Interviewer: What surface does this nanobody cover on its target, a bacteriophage protein from Mycobacteroides abscessus?

Designer: It covers a face built mostly of beta strands, including one at the target's N-terminus, with a helix and several loops alongside. Aromatic and aliphatic side chains mix there with polar and acidic ones. All the structures and binding effects we discuss come from computation rather than measurement.

Interviewer: The target sequence is: MSIFIAEPGAWRDLSAVRTWTAQCPQHGTADITCTDTAHLPIPAVSADDVAVIESRCRSSFDYRYRTYYALVRGCLVYIMAHGDDPRPAESVLEVVVNKVRSGADTP

The starting nanobody is: EVQLVESGGGVVQPGGSLRLSCAASGFTISNYAVSWVRQAPGKGPEWVSSIMGIFGDTMYADSVKGRFTISRDNSKNTLYLQMNSLRPEDTALYYCAKDIYLPFRFDRSSQGTLVTVSS

Computed backbone of the complex, before any changes:
Amino acid sequence: MSIFIAEPGAWRDLSAVRTWTAQCPQHGTADITCTDTAHLPIPAVSADDVAVIESRCRSSFDYRYRTYYALVRGCLVYIMAHGDDPRPAESVLEVVVNKVRSGADTP
Amino acid sequence: EVQLVESGGGVVQPGGSLRLSCAASGFTISNYAVSWVRQAPGKGPEWVSSIMGIFGDTMYADSVKGRFTISRDNSKNTLYLQMNSLRPEDTALYYCAKDIYLPFRFDRSSQGTLVTVSS
């Protein structure tokens, strides 16, 4: 599970993520092909916007990523997780979102 | 402007080592998944390795696992690939790539540095 925090002010909304996955759901390299789908349900976190994308990737073996995107006062938090249980990633997302929200009020 | 500039390619004997560097500008590498990709003559691009997230989690293709080590120096905004135990099948153009917030979906890449493994 990998956690990312983009710099403040880099993001206005999640429309790009939704557009990429809807219009160009297949991507990858010569040896890895991924197909993206928008997944619901959306975890209940205190964020301004949330999106969840599932990527099913085929290579020498098949695996799935879930990427959770949360927008918190212009900051993007995103988490890439693999495996079938969403609870660990959703728990981490809540903690990180709350921490970013607290930090966004700090000069 | 987002730029990636790689270096460190060359000719080595089988069993040898090389270290590739990729200097990034226009974005902070720790905010993205950044990757090494290679392309052998006459073949399509092959993902090699990625480093991602605030903790620097790493992933490797099975073909390089145990021989290659990806790393980054956030203070220099630079990505590295340490390649050990090189084989002739590692001969390729190696380039670095920045993702667009989704696994294996890249929006910028460098031009590439040639690695040739031969006697």

Numbering runs sequentially along each chain, with no antibody scheme. What does G53M, in the binder's CDR2 loop, do?

Designer: Predicted binding is reduced. G53 lies at the fringe of target I3 and F4, and with methionine there the binder cannot be placed reliably. A long side chain may lack room so near the target's strand. The starting design remains the incumbent, the best so far and the base for the next change.

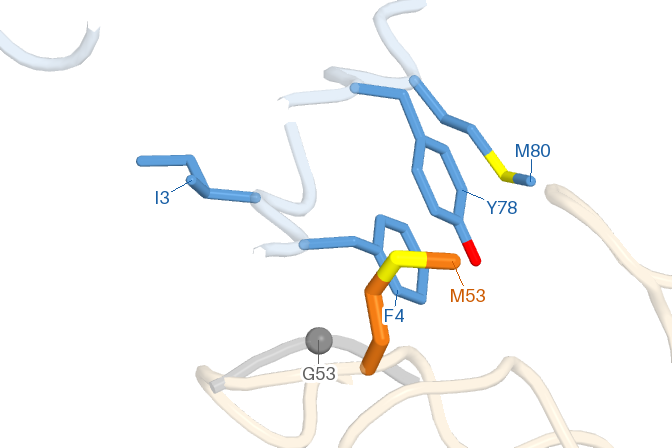
G53M overlaid on the earlier pose near target I3, F4, Y78 and M80, with the old side chain gray, the new one orange and target residues blue. These views use one predicted model apiece and draw its polar contacts as dashes; the text follows the consensus of the predictions, so the two can differ.

Interviewer: What about F55N, in the same loop?

Designer: It reduces predicted binding, so F55 stays. The phenylalanine only grazes target I3, yet the asparagine design has no dependable pose. That faint contact explains little, though a polar amide may be a poorer neighbour for isoleucine.

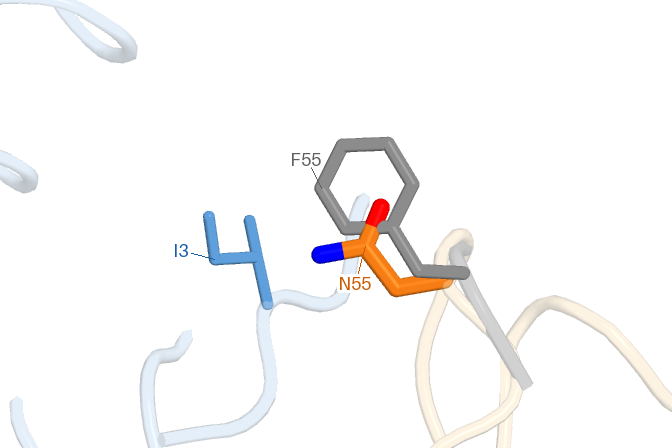
F55N overlaid on the earlier pose beside target I3.

Interviewer: How does F104E, in CDR3, fare?

Designer: Predicted binding is reduced, and the change is dropped. F104 rests against target I32 and C34 and has a backbone hydrogen bond with target H27. Glutamate yields no trustworthy arrangement, plausibly because burying a charge on that nonpolar patch is costly.

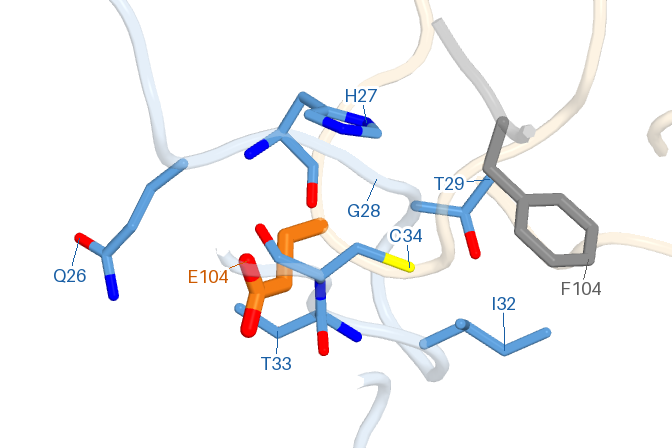
F104E overlaid on the earlier pose among target H27, T29, I32 and C34.

Interviewer: And Y32R, in CDR1?

Designer: Predicted binding is greatly improved, and this design becomes the incumbent. Tyrosine only brushes target F4 and Y78. Arginine forms a salt bridge with target E7, and both hydrogen-bonds to Y78 and lies against it. Its long, positively charged side chain seems well suited to a spot offering an acid and a tyrosine together.

The neighbours shift too. Binder N31 gains a backbone-to-backbone hydrogen bond with target I5, and both N31 and binder I54 now pack against I5. Binder N31, M52 and M59 lose their packing with target A6, S2 and Y65, respectively.

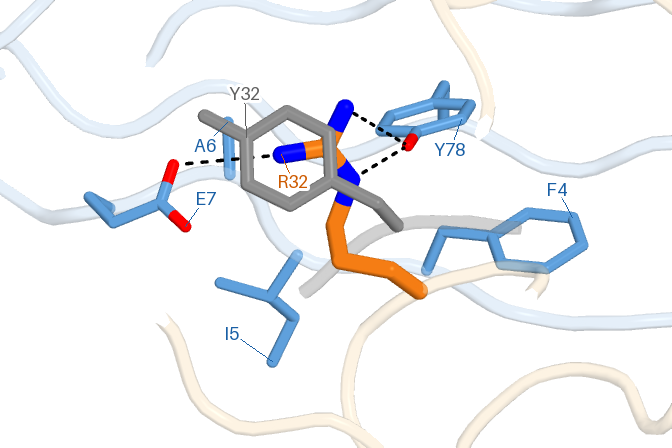
Y32R with target F4, I5, A6, E7 and Y78.

Interviewer: With R32 in place, what does F104H do?

Designer: It improves predicted binding, so H104 is carried forward with R32. In the Y32R design, F104 touches target I32, C34, C57 and Y65. Histidine keeps only Y65, adding a backbone hydrogen bond with it.

Nearby, binder Y101 trades target L76 for A6, binder L102 trades target H27 for T67, and binder P103 gains packing against target F4 while losing a backbone hydrogen bond with H27. The smaller ring may let the loop settle differently, without the negative charge of glutamate.

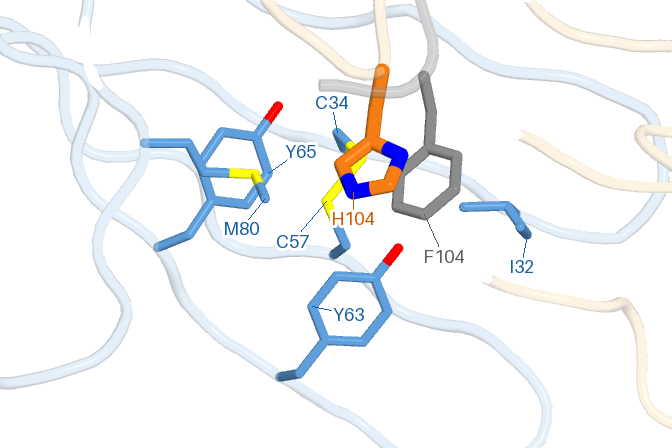
F104H with target I32, C34, C57, Y63, Y65 and M80.

Interviewer: What happens with D99L, at the start of CDR3?

Designer: Predicted binding is sharply reduced, and D99 stays. The aspartate sits against target Y78 and hydrogen-bonds to it, whereas the leucine design finds no reliable placement. Leucine has a similar branched shape but cannot accept that bond, which suggests that the polar group matters.

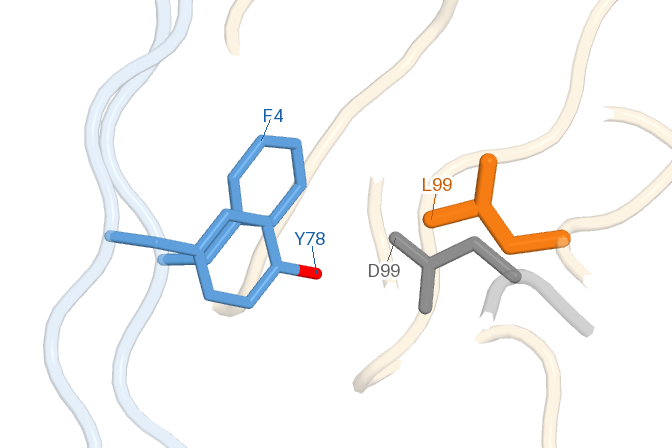
D99L with target F4 and Y78.

Interviewer: Further along CDR3, how does R105K compare?

Designer: Predicted binding is greatly reduced, so the incumbent keeps arginine. R105 forms a salt bridge with target D36, packs against target C24 and H27, and hydrogen-bonds to the C24 backbone. Lysine retains that hydrogen bond and the H27 contact and picks up target W20, but loses the salt bridge and the C24 packing.

Elsewhere, binder Y101 regains target L76, while binder F27 and D99 lose packing with target E7 and Y78, respectively. Positive charge alone appears insufficient: arginine's broad guanidinium group can probably span partners that lysine's single amine cannot.

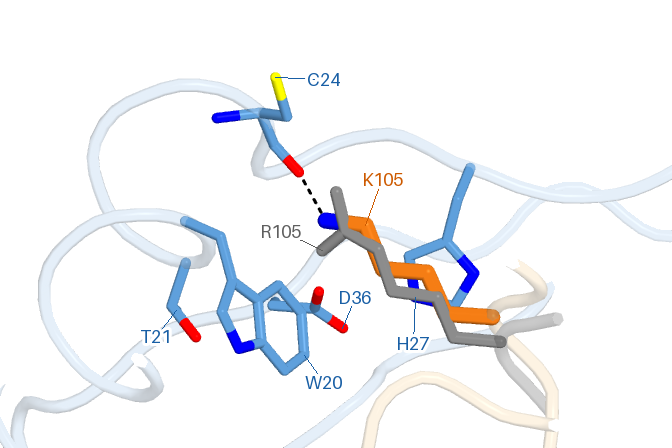
R105K with target W20, T21, C24, H27 and D36.

Interviewer: What about R32Y, restoring the tyrosine now that H104 is present?

Designer: That strongly reduces predicted binding, and R32 is retained. In the incumbent it hydrogen-bonds to target Y78, although the E7 salt bridge no longer appears. With tyrosine, the binder's position is uncertain. Both comparisons favor arginine, so its value probably goes beyond that salt bridge.

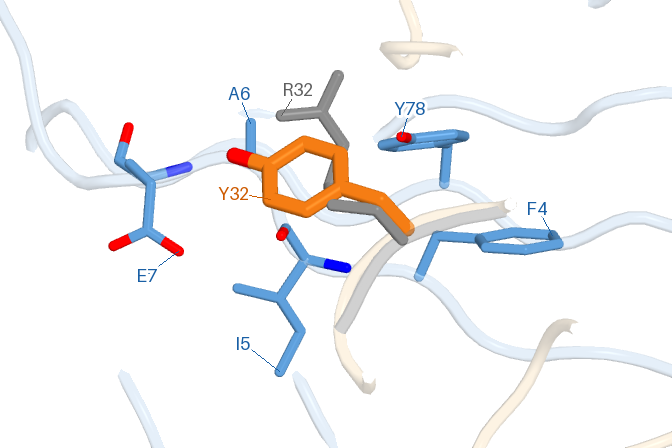
R32Y overlaid on the earlier pose near target F4, E7 and Y78.

Interviewer: And D99I?

Designer: Predicted binding is reduced by a wide margin, leaving D99 in place. No convincing complex emerges, and isoleucine's side chain cannot replace the hydrogen bond to target Y78. As with leucine, hydrocarbon seems a poor substitute for an acceptor here.

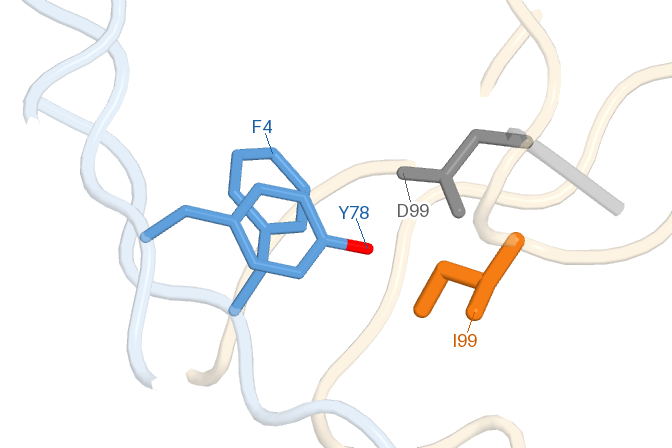
D99I overlaid on the earlier pose near target F4 and Y78.

Interviewer: What does Y101K do in the middle of CDR3?

Designer: It greatly reduces predicted binding and is set aside. Y101 nestles among target A6, W11, W20 and Y78, with a backbone hydrogen bond to target Y69. The lysine design has no settled pose. This largely aromatic pocket probably prefers a flat ring to a flexible, charged chain.

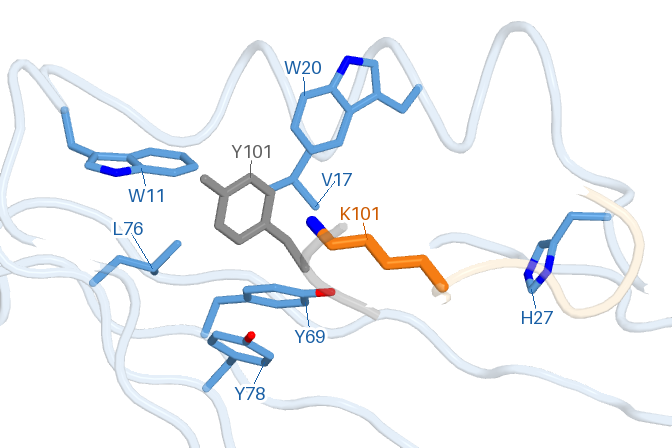
Y101K overlaid on the earlier pose among target W11, W20, Y69 and Y78.

Interviewer: How about Y101F?

Designer: Predicted binding is reduced, so tyrosine stays. Phenylalanine keeps the same packing partners and the backbone bond to target Y69, so the contacts do not explain the loss. Y101 does hydrogen-bond to target W11 in the starting design, hinting at a role for its hydroxyl, but that bond is not seen in the incumbent.

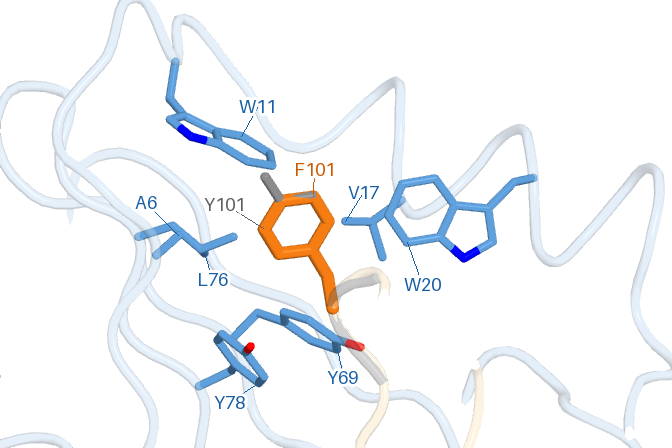
Y101F with target A6, W11, W20, Y69 and Y78.

Interviewer: And Y101R?

Designer: Here predicted binding is heavily reduced, and the incumbent stands. Tyrosine's fit against target W11, W20 and Y78 gives way to a complex that cannot be modelled with confidence. Arginine can stack on aromatic rings in general, but the changes here suggest that this pocket wants an uncharged ring.

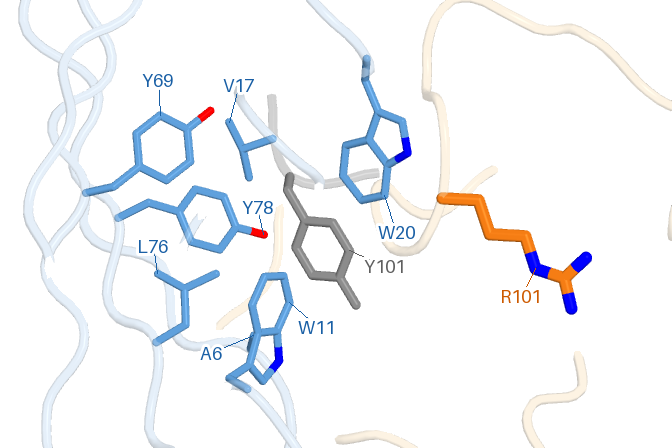
Y101R overlaid on the earlier pose among target W11, W20, Y69 and Y78.

Interviewer: Back in CDR2, what comes of D57K?

Designer: Predicted binding is greatly reduced, so D57 is kept. It hydrogen-bonds to target S2, and the lysine design lacks a credible pose. A short, negative acceptor becomes a long, positive donor, so length, charge or bonding could each be responsible.

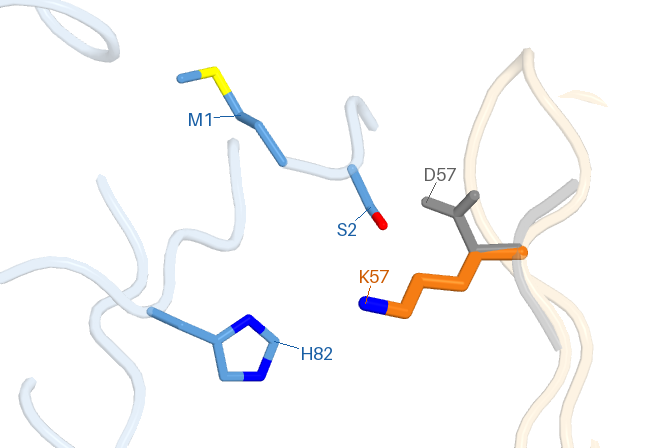
D57K overlaid on the earlier pose near target M1, S2 and H82.

Interviewer: How does L102M, in CDR3, turn out?

Designer: It reduces predicted binding, and leucine remains. L102 touches target I53 and T67, while methionine keeps only I53. Binder Y101 gains target L76, but binder R105 loses its packing against target C24. Branched leucine may fill this space better than a flexible, unbranched chain.

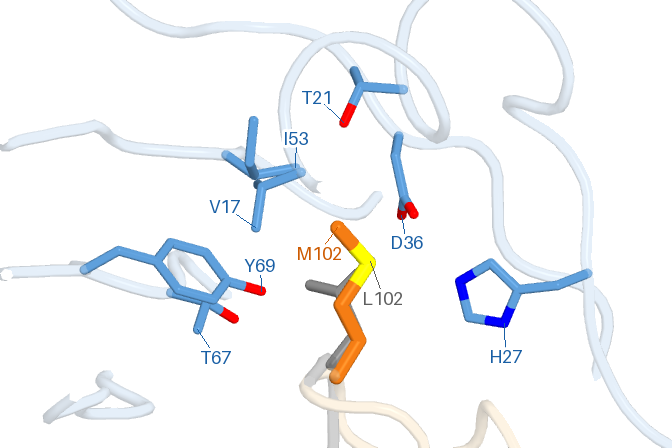
L102M with target H27, I53, T67 and Y69.

Interviewer: What is the effect of R105I?

Designer: Predicted binding is steeply reduced, and R105 stays. The isoleucine design cannot be positioned with any assurance. Its side chain can supply neither the salt bridge to target D36 nor the hydrogen bond to the target's C24 backbone. Together with lysine, it points to a need for arginine's reach and polar tip.

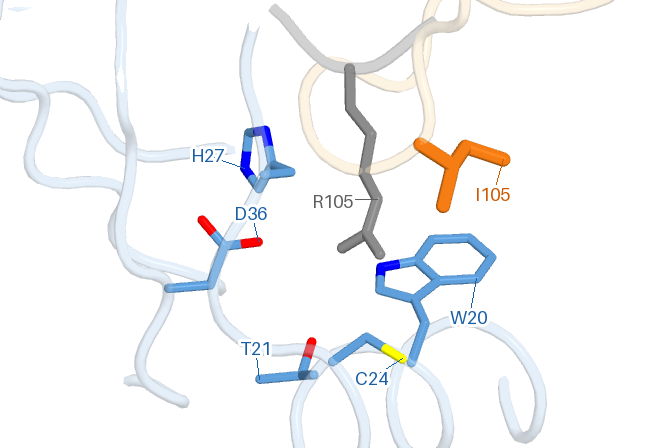
R105I overlaid on the earlier pose near target W20, C24, H27 and D36.

Interviewer: And I54Y, in CDR2?

Designer: Predicted binding is much reduced, so the change is not kept. I54 packs against target I3 and I5 and shares a backbone-to-backbone hydrogen bond with I3. Tyrosine merely skims I3, and binder F55 loses its packing there too. Binder H104 gains target I32 and C34, evidently without compensating. The bulky ring may push CDR2 away from the target's strand.

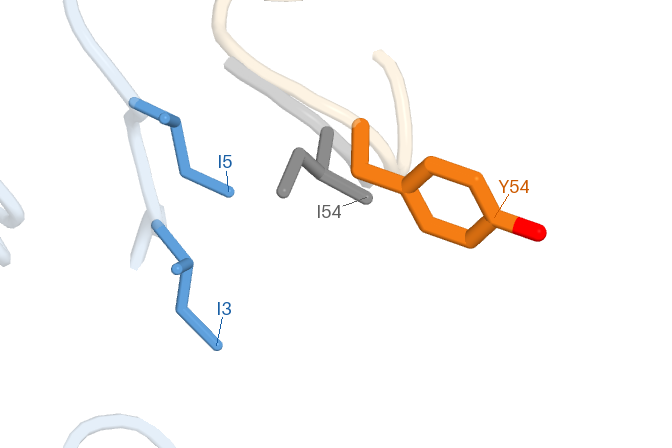
I54Y with target I3 and I5.

Interviewer: Which design ranks best overall?

Designer: Y32R+F104H, whose predicted binding is greatly improved over the start. Its modelled interface is moderately confident.

Its sequence is: EVQLVESGGGVVQPGGSLRLSCAASGFTISNRAVSWVRQAPGKGPEWVSSIMGIFGDTMYADSVKGRFTISRDNSKNTLYLQMNSLRPEDTALYYCAKDIYLPHRFDRSSQGTLVTVSS

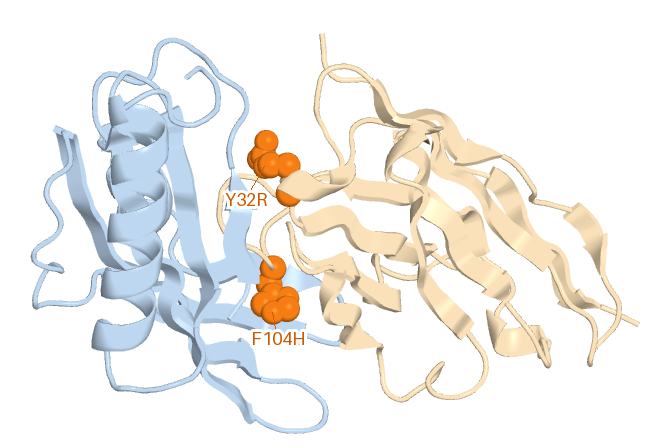
The whole Y32R+F104H complex, with the target pale blue, the binder pale orange and the changed side chains as orange spheres.

Interviewer: So what does this target want from a binder?

Designer: The predictions favor hydrogen-bonding partners for target Y78, supplied by binder R32 and D99. They favor an uncharged aromatic ring at binder position 101, preferably tyrosine, against target W11 and W20, and arginine at 105 to span target D36 and the C24 backbone. Between those, binder L102 suits target I53 and T67, and histidine is preferred to phenylalanine at 104, beside target Y65.

Along the target's N-terminal strand, they favor backbone pairing through binder N31 and I54, supported by binder G53, F55 and D57. Binder P45, W47, D62 and P103 also make contacts, but no design tests them.

On the binder, the predictions argue against added bulk at 53 or 54, asparagine at 55, lysine at 57, tyrosine at 32, aliphatic side chains at 99, positive charge at 101 and negative charge at 104. Even the conservative changes Y101F, L102M and especially R105K reduce predicted binding, so this surface appears to select for a side chain's exact shape and bonding groups as well as its chemical class.